# Substitutions in a minibinder against an Actinomycetes helix-turn-helix regulator

The starting design is a 70-residue minibinder that lays two helices across a mostly helical surface of its target, a helix-turn-helix transcriptional regulator from Actinomycetes. The target chain used here may be a single domain of that protein.

Target sequence: MCLIRHMEDGSRDSVPEVGVSEVGGSPAGDPPTGVEWARHFELLADPTRLHLLSHMHLHPDSPVADLARAAGVTRTAASQALRVLREEGWVEARREGRTMRYRLIDDVAHRVLHFMGHRHT

Starting design: MTEKERKRRRDLEDILLMKNFAGRLKAHIEERERREGRSRRGRREIKELKRLHRMLLRHIAIRTREYMAQ

Predicted structure:
Amino acid sequence: MCLIRHMEDGSRDSVPEVGVSEVGGSPAGDPPTGVEWARHFELLADPTRLHLLSHMHLHPDSPVADLARAAGVTRTAASQALRVLREEGWVEARREGRTMRYRLIDDVAHRVLHFMGHRHT
Amino acid sequence: MTEKERKRRRDLEDILLMKNFAGRLKAHIEERERREGRSRRGRREIKELKRLHRMLLRHIAIRTREYMAQ
């Protein structure tokens, strides 16, 4: 869930322009440098996967029926997309009674989805 | 430091991270266009990447506006 240590409140008092320029800069230091950014882009760009992931972000441990409904696809199509996400290590499935439930476990994907899916309060 | 100040710092940090992510995505799209922009499959996949990039830029703009309004 939260894989990143909480920052100390005083650790970044000044607000520097990101010390790494957008041109050739290193990441802000949160994701591991070994994470395949290209792979993250490719997986997130698919509309079906994006809808499934967005639903899991808002509703952890969702069953396939709910995920399929949210993404507007058949259960078979949802299951196939979920299998890809499981094989990539982004999603975890667990059995609860007679139901398989899915949750998002990839940190980069979680942060991107949180950023895009946050509702104003 | 107050909860409001902590939230404001987190909000800024999130915006900066996503700007970096969007910049890397733009570079990735440009590389894909150079290498695979002529094939039907390549064009479709690039279109999906561009859609993601536009979504990110839209949310960056929204969150930046909110941040400046605080």

On the binder's first helix, F21, R24, L25 and H28 gather around target F41, while H28 and R32 make polar contacts with target E42. The second helix runs past target L44, A45, P47 and L50 and on to F115 and M116. Both helices meet target F115, through residues that include M18, H59 and I60.

All structures and changes in binding described here come from computation, and none has been checked by experiment. Each variant makes one substitution in the parent sequence, meaning the best design up to that point.

## R9Q

R9Q, early in the binder's first helix, is strongly disfavored by the calculation. The arginine has no consistent contact with the target, and the glutamine variant cannot be placed on the target with confidence, so the contacts do not explain the result. The lost positive charge might matter for longer-range attraction or for the binder's own helix, but that is conjecture. R9 stays.

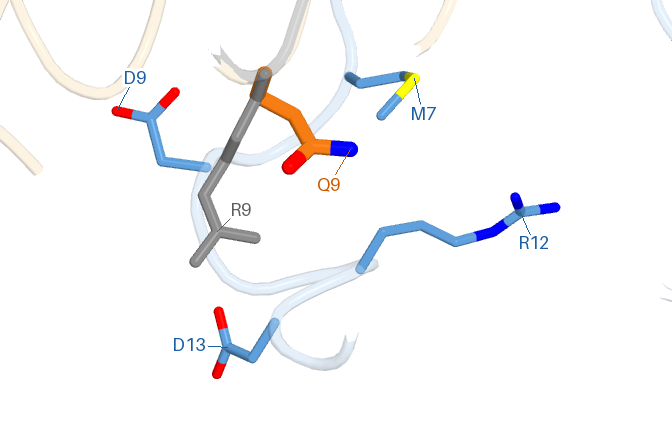
R9Q laid onto the parent's pose near target M7, D9, R12 and D13, with the old side chain in gray, the new one in orange and target residues in blue. In every panel, a dashed line is a polar contact in that particular model; the discussion ignores those that don't recur across predictions.

## E48N

With E48N, in the second helix, predicted affinity is much higher. The glutamate rests against target A45 and P47, which puts its negative charge close to that of target D46. Asparagine keeps both packing partners in a shifted pose and is polar but uncharged. Relief of the repulsion between the two acids is the likely source of the gain, and E48N enters the parent sequence.

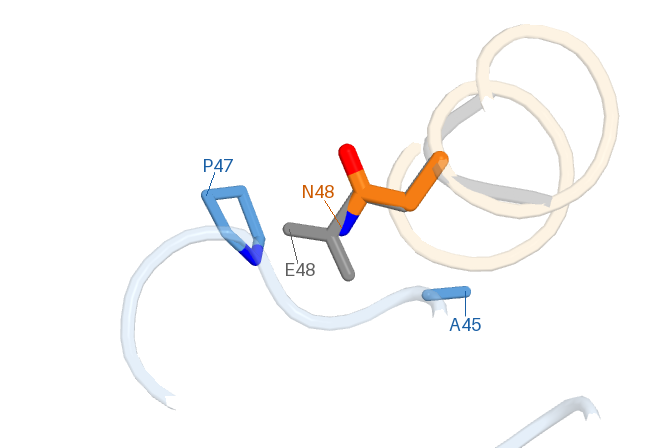
E48N beside target A45 and P47, with the earlier binder laid onto the new pose.

## R32A

The R32A variant is expected to be a weaker binder. From the first helix, R32 forms a salt bridge with target E42, whereas alanine makes no lasting contact. As the pose moves, binder H28 loses its hydrogen bond to E42, binder L49 stops packing against the same glutamate, and binder F21 leaves target V108. The salt bridge therefore seems to help hold its neighbors in place, and the arginine is retained.

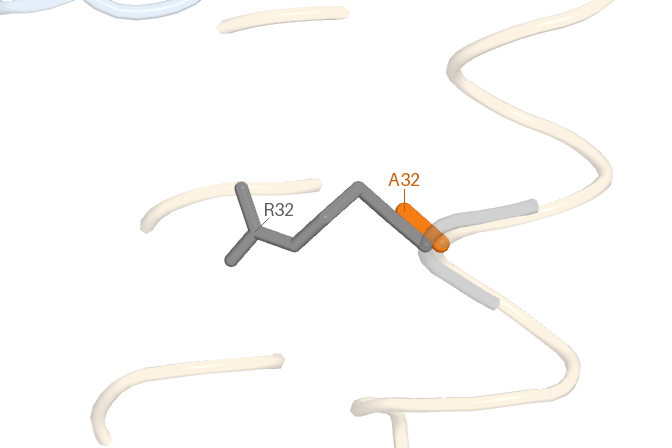
R32A with the earlier binder laid onto the new pose and no target residue near enough to draw.

## L56V

Computed binding goes up with L56V, in the second helix. Leucine and valine both only graze target F115 and M116, so the position's own contacts say little about why. The differences lie elsewhere: binder F21 gains target L44 and gives up V108, and binder M18 loses target R111. The smaller side chain may let the helices settle differently against the hydrophobic surface. L56V is carried forward alongside E48N.

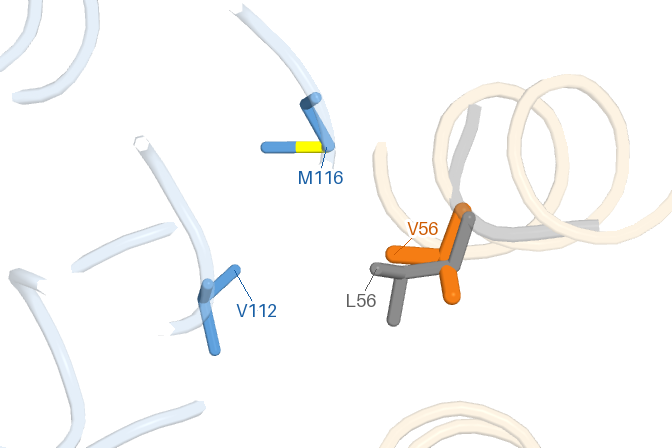
L56V with target V112 and M116.

## E66Y

E66Y leaves predicted affinity about where it was. The glutamate, near the end of the second helix, has no regular partner on the target, while tyrosine reaches target H120. An added ring contact at the edge of the site, by the end of the target chain, appears to be worth little. The parent sequence is unchanged.

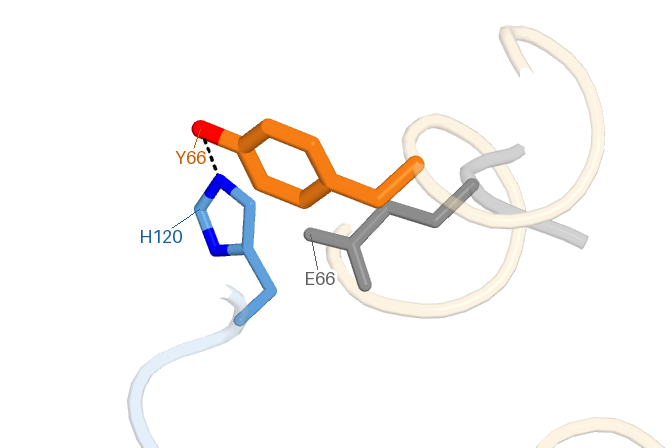
E66Y with target H120.

## H59L

H59L is computed to be highly unfavorable. This second-helix histidine lies against target F115 and M116 and hydrogen-bonds to the backbone of M116. Leucine still touches both residues but cannot make the bond, and in the altered pose binder R63 also loses its hydrogen bond to the backbone of target H114. Although the neighboring side chains are hydrophobic, this spot seems to need a polar group that can engage the target's main chain. H59 is kept.

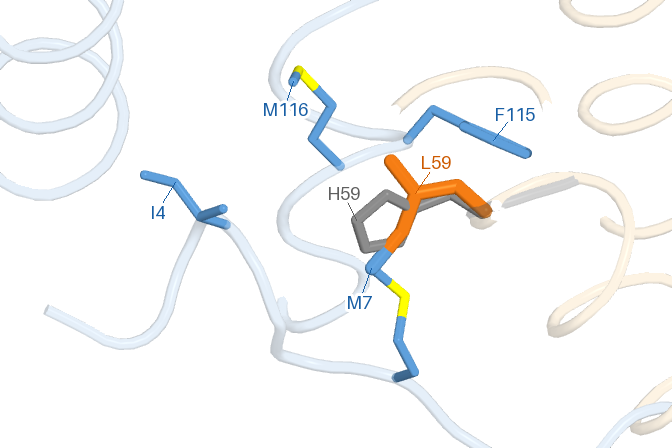
H59L among target I4, M7, F115 and M116, with the earlier binder laid onto the new pose.

## H28N

For H28N, in the first helix, predicted affinity is lower. Histidine does two jobs here, packing against target A38 and F41 and hydrogen-bonding to target E42. Asparagine retains only the F41 contact, and binder L49 also comes away from E42. The amide can form hydrogen bonds in principle, but it is probably too short to span these partners as the ring does. The substitution is dropped.

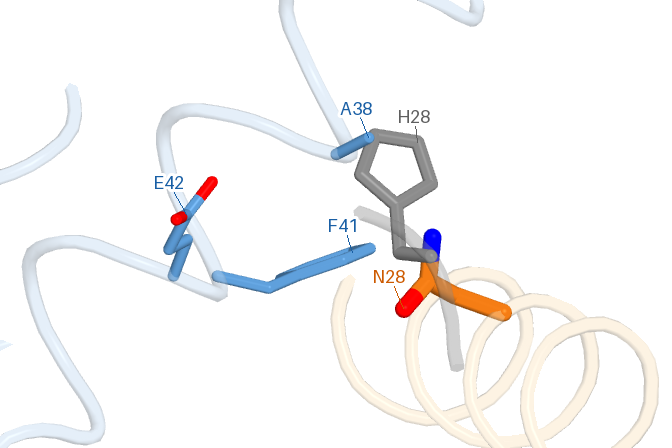
H28N with target A38, F41 and E42, the earlier binder superposed on the new pose.

## I15M

The calculation is indifferent to I15M. Isoleucine at this first-helix position touches target F115, and methionine does the same after some movement of the binder. A branched and a flexible hydrophobic side chain apparently serve about equally well, and the parent sequence keeps I15.

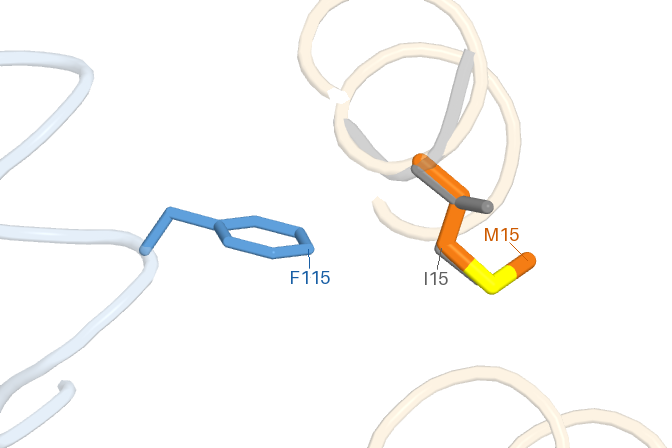
I15M next to target F115, with the earlier binder laid onto the new pose.

## L52I

L52I, in the second helix, sends computed binding down. Leucine sits against target L44 and A45. Isoleucine holds on to L44 but trades A45 for target L50, and binder M55 loses its own contact with L50. The two side chains are the same size, so shape is the probable cause: branching nearer the backbone seems to fit this patch less well. L52 remains.

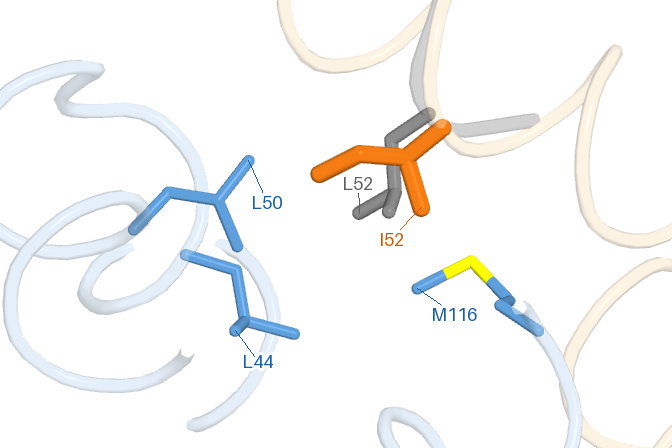
L52I with target L44, L50 and M116, the earlier binder superposed on the new pose.

## D14M

The D14M variant is expected to bind about as well as the parent sequence. Aspartate, on the first helix, contacts target F115, and the longer methionine lies against target R111 as well. The extra packing may be offset by the removal of a negative charge near that arginine, or it may simply contribute little. D14 stays.

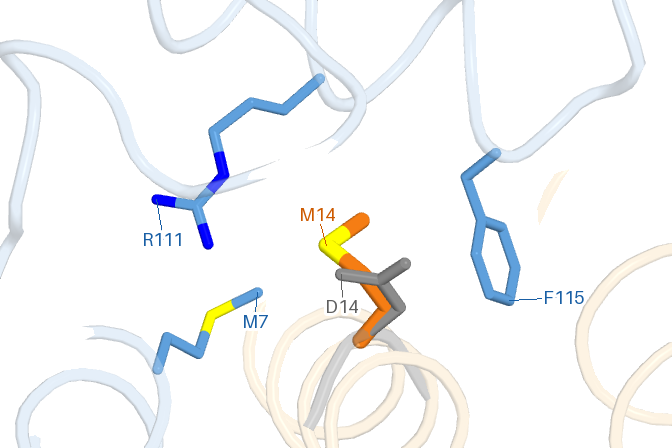
D14M near target M7, R111 and F115, with the earlier binder laid onto the new pose.

## R51L

R51L is computed to be neutral. The second-helix arginine only brushes target L50, and leucine finds no stable contact at all. A hydrophobic side chain presumably has little to offer where it is not buried against the target, and the substitution is not taken up.

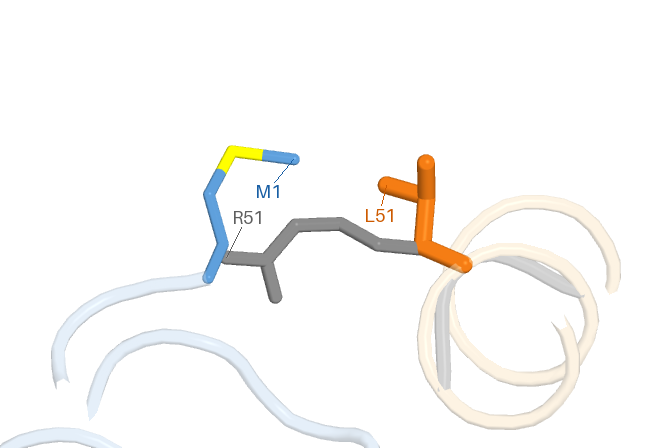
R51L with target M1, the earlier binder superposed on the new pose.

## F21H

F21H is disfavored by the calculation. Phenylalanine projects from the first helix into a hydrophobic cluster made of target W37, F41, L44 and V112. Histidine keeps only W37, and binder H28 slips off F41 as the pose changes. A smaller, more polar ring likely fills this space poorly and costs more to remove from water. The parent sequence keeps F21.

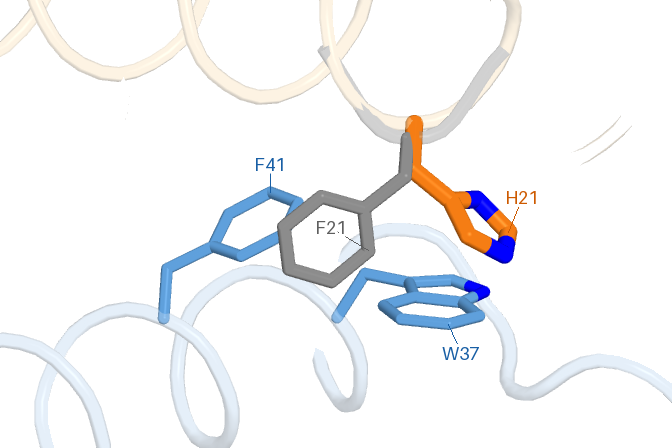
F21H beside target W37 and F41, with the earlier binder laid onto the new pose.

## R63Q

With R63Q, late in the second helix, computed binding holds level. Arginine packs against target F115 and hydrogen-bonds to the backbone of target H114 and F115. Glutamine preserves the packing without either bond, which suggests that these bonds add little overall, perhaps because water competes well for them. R63 is left in place.

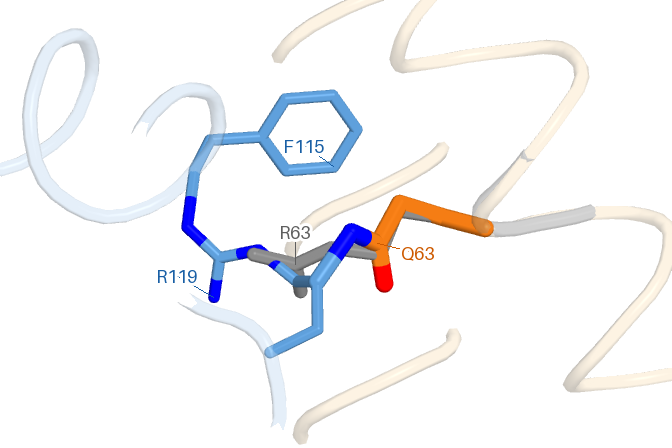
R63Q with target F115 and R119, the earlier binder superposed on the new pose.

## H28Y

H28Y makes no appreciable difference to predicted affinity. Like histidine, tyrosine lies against target A38 and F41 and hydrogen-bonds to target E42. It also packs against E42, while binder L49 loses that contact. Taken with H28N, this suggests that the position suits an aromatic ring bearing a hydrogen-bond donor. With nothing gained, H28 stays.

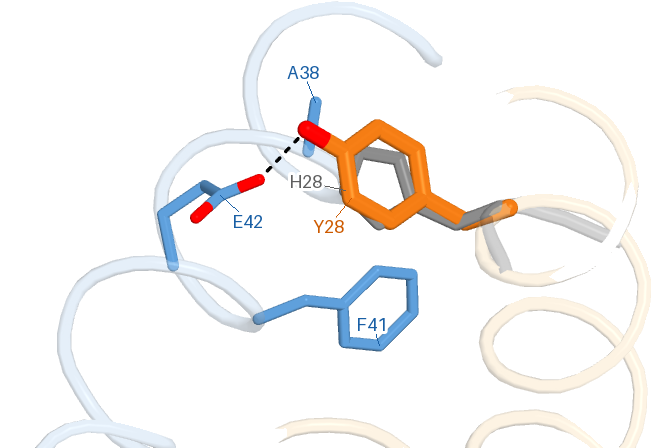
H28Y with target A38, F41 and E42, the earlier binder laid onto the new pose.

## R63A

R63A is neither favored nor disfavored by the calculation. Alanine gives up the arginine's hydrogen bonds to the backbone of target H114 and F115 yet still touches F115, and binder E66 picks up a salt bridge with target R119. That bridge could compensate in part, but glutamine is tolerated without it, so the simpler reading is that the arginine side chain is dispensable. The parent sequence does not change.

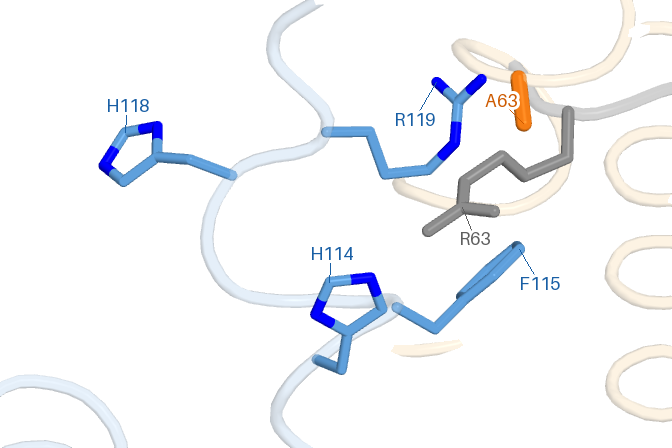
R63A with target H114, F115, H118 and R119.

## L17F

The L17F variant is expected to be a stronger binder. Leucine at this first-helix position contacts only target R111, while phenylalanine reaches both R111 and target W37. The larger, flat ring probably extends the aromatic packing that binder F21 makes with W37 one helical turn away. The accompanying shift costs binder R63 its hydrogen bond to the backbone of target H114, a loss that the R63 variants suggest is cheap. L17F joins the parent sequence.

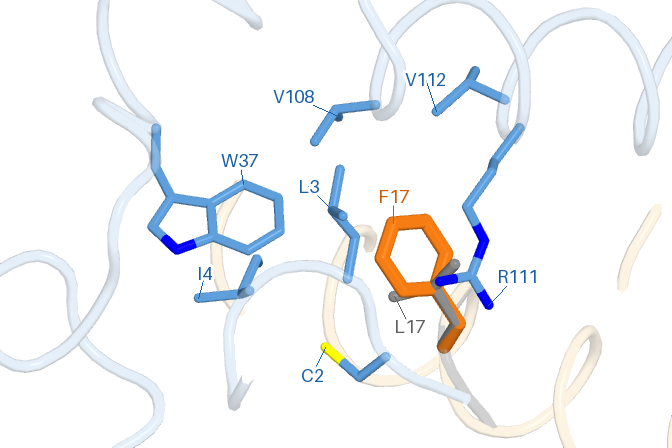
L17F among target C2, L3, I4, W37, V108, R111 and V112, with the earlier binder laid onto the new pose.

## I60L

After I60L, predicted affinity is essentially the same. Either isomer reaches target F115 from the second helix, although binder I15 loses its contact with that ring in the variant. Side-chain branching seems to matter less here than at binder position 52. I60 is retained.

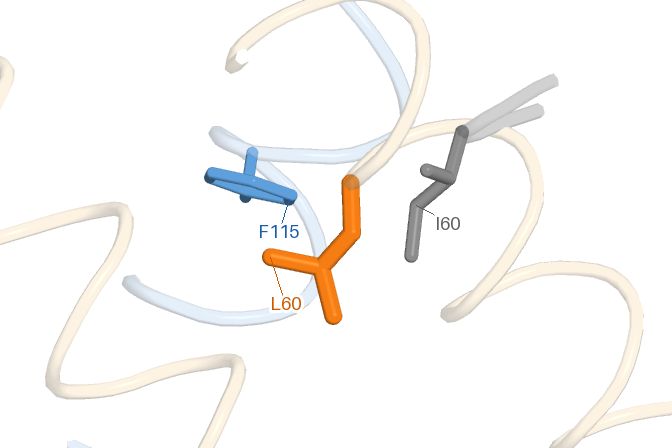
I60L with target F115.

## The design with E48N+L56V+L17F

The best design of the series carries E48N+L56V+L17F. Its predicted affinity is much higher than that of the starting design, and its interface is modelled with confidence.

Final sequence: MTEKERKRRRDLEDILFMKNFAGRLKAHIEERERREGRSRRGRREIKNLKRLHRMVLRHIAIRTREYMAQ

In this model, binder D14 forms a salt bridge with target R111, the residue that binder F17 also packs against. Binder E45 lies close to the like charge of target E42, a pairing that no variant tests.

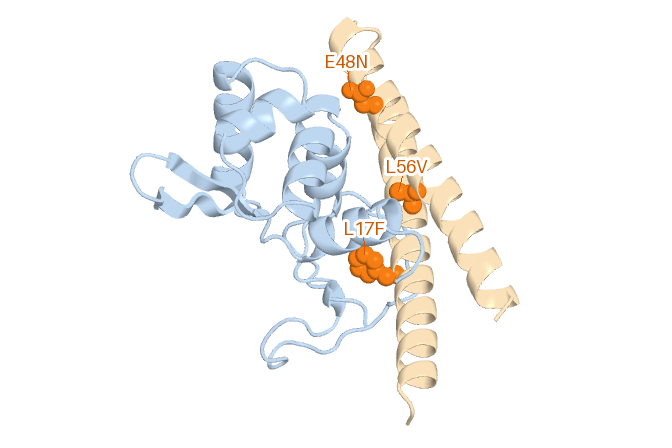
The whole final complex, with the target in pale blue, the binder in pale orange and the side chains from E48N+L56V+L17F as orange spheres.

## What this target wants from a binder

The predictions favor a binder that covers the hydrophobic surface formed by target W37, F41, L44, V112, F115 and M116 with side chains of suitable shape. On the binder, that means phenylalanine at positions 17 and 21, leucine over isoleucine at 52, and valine over leucine at 56, where the benefit appears to be indirect.

They also favor a few well-placed polar groups. Target E42 is best served by arginine at binder position 32 together with a hydrogen-bonding ring, histidine or tyrosine, at 28. Histidine at binder position 59 engages the backbone of target M116, and neutral asparagine is preferred at 48, beside target D46. Binder R9 is worth keeping, although its contacts do not show why.

The calculations argue against an acid at binder position 48, a polar ring at 21, shortened side chains at 28 or 32, and a purely hydrophobic replacement at 59. Binder positions 14, 15, 51, 60, 63 and 66 tolerate the substitutions tried without any predicted gain, so a contact added or lost in a model does not by itself signal a change in computed binding.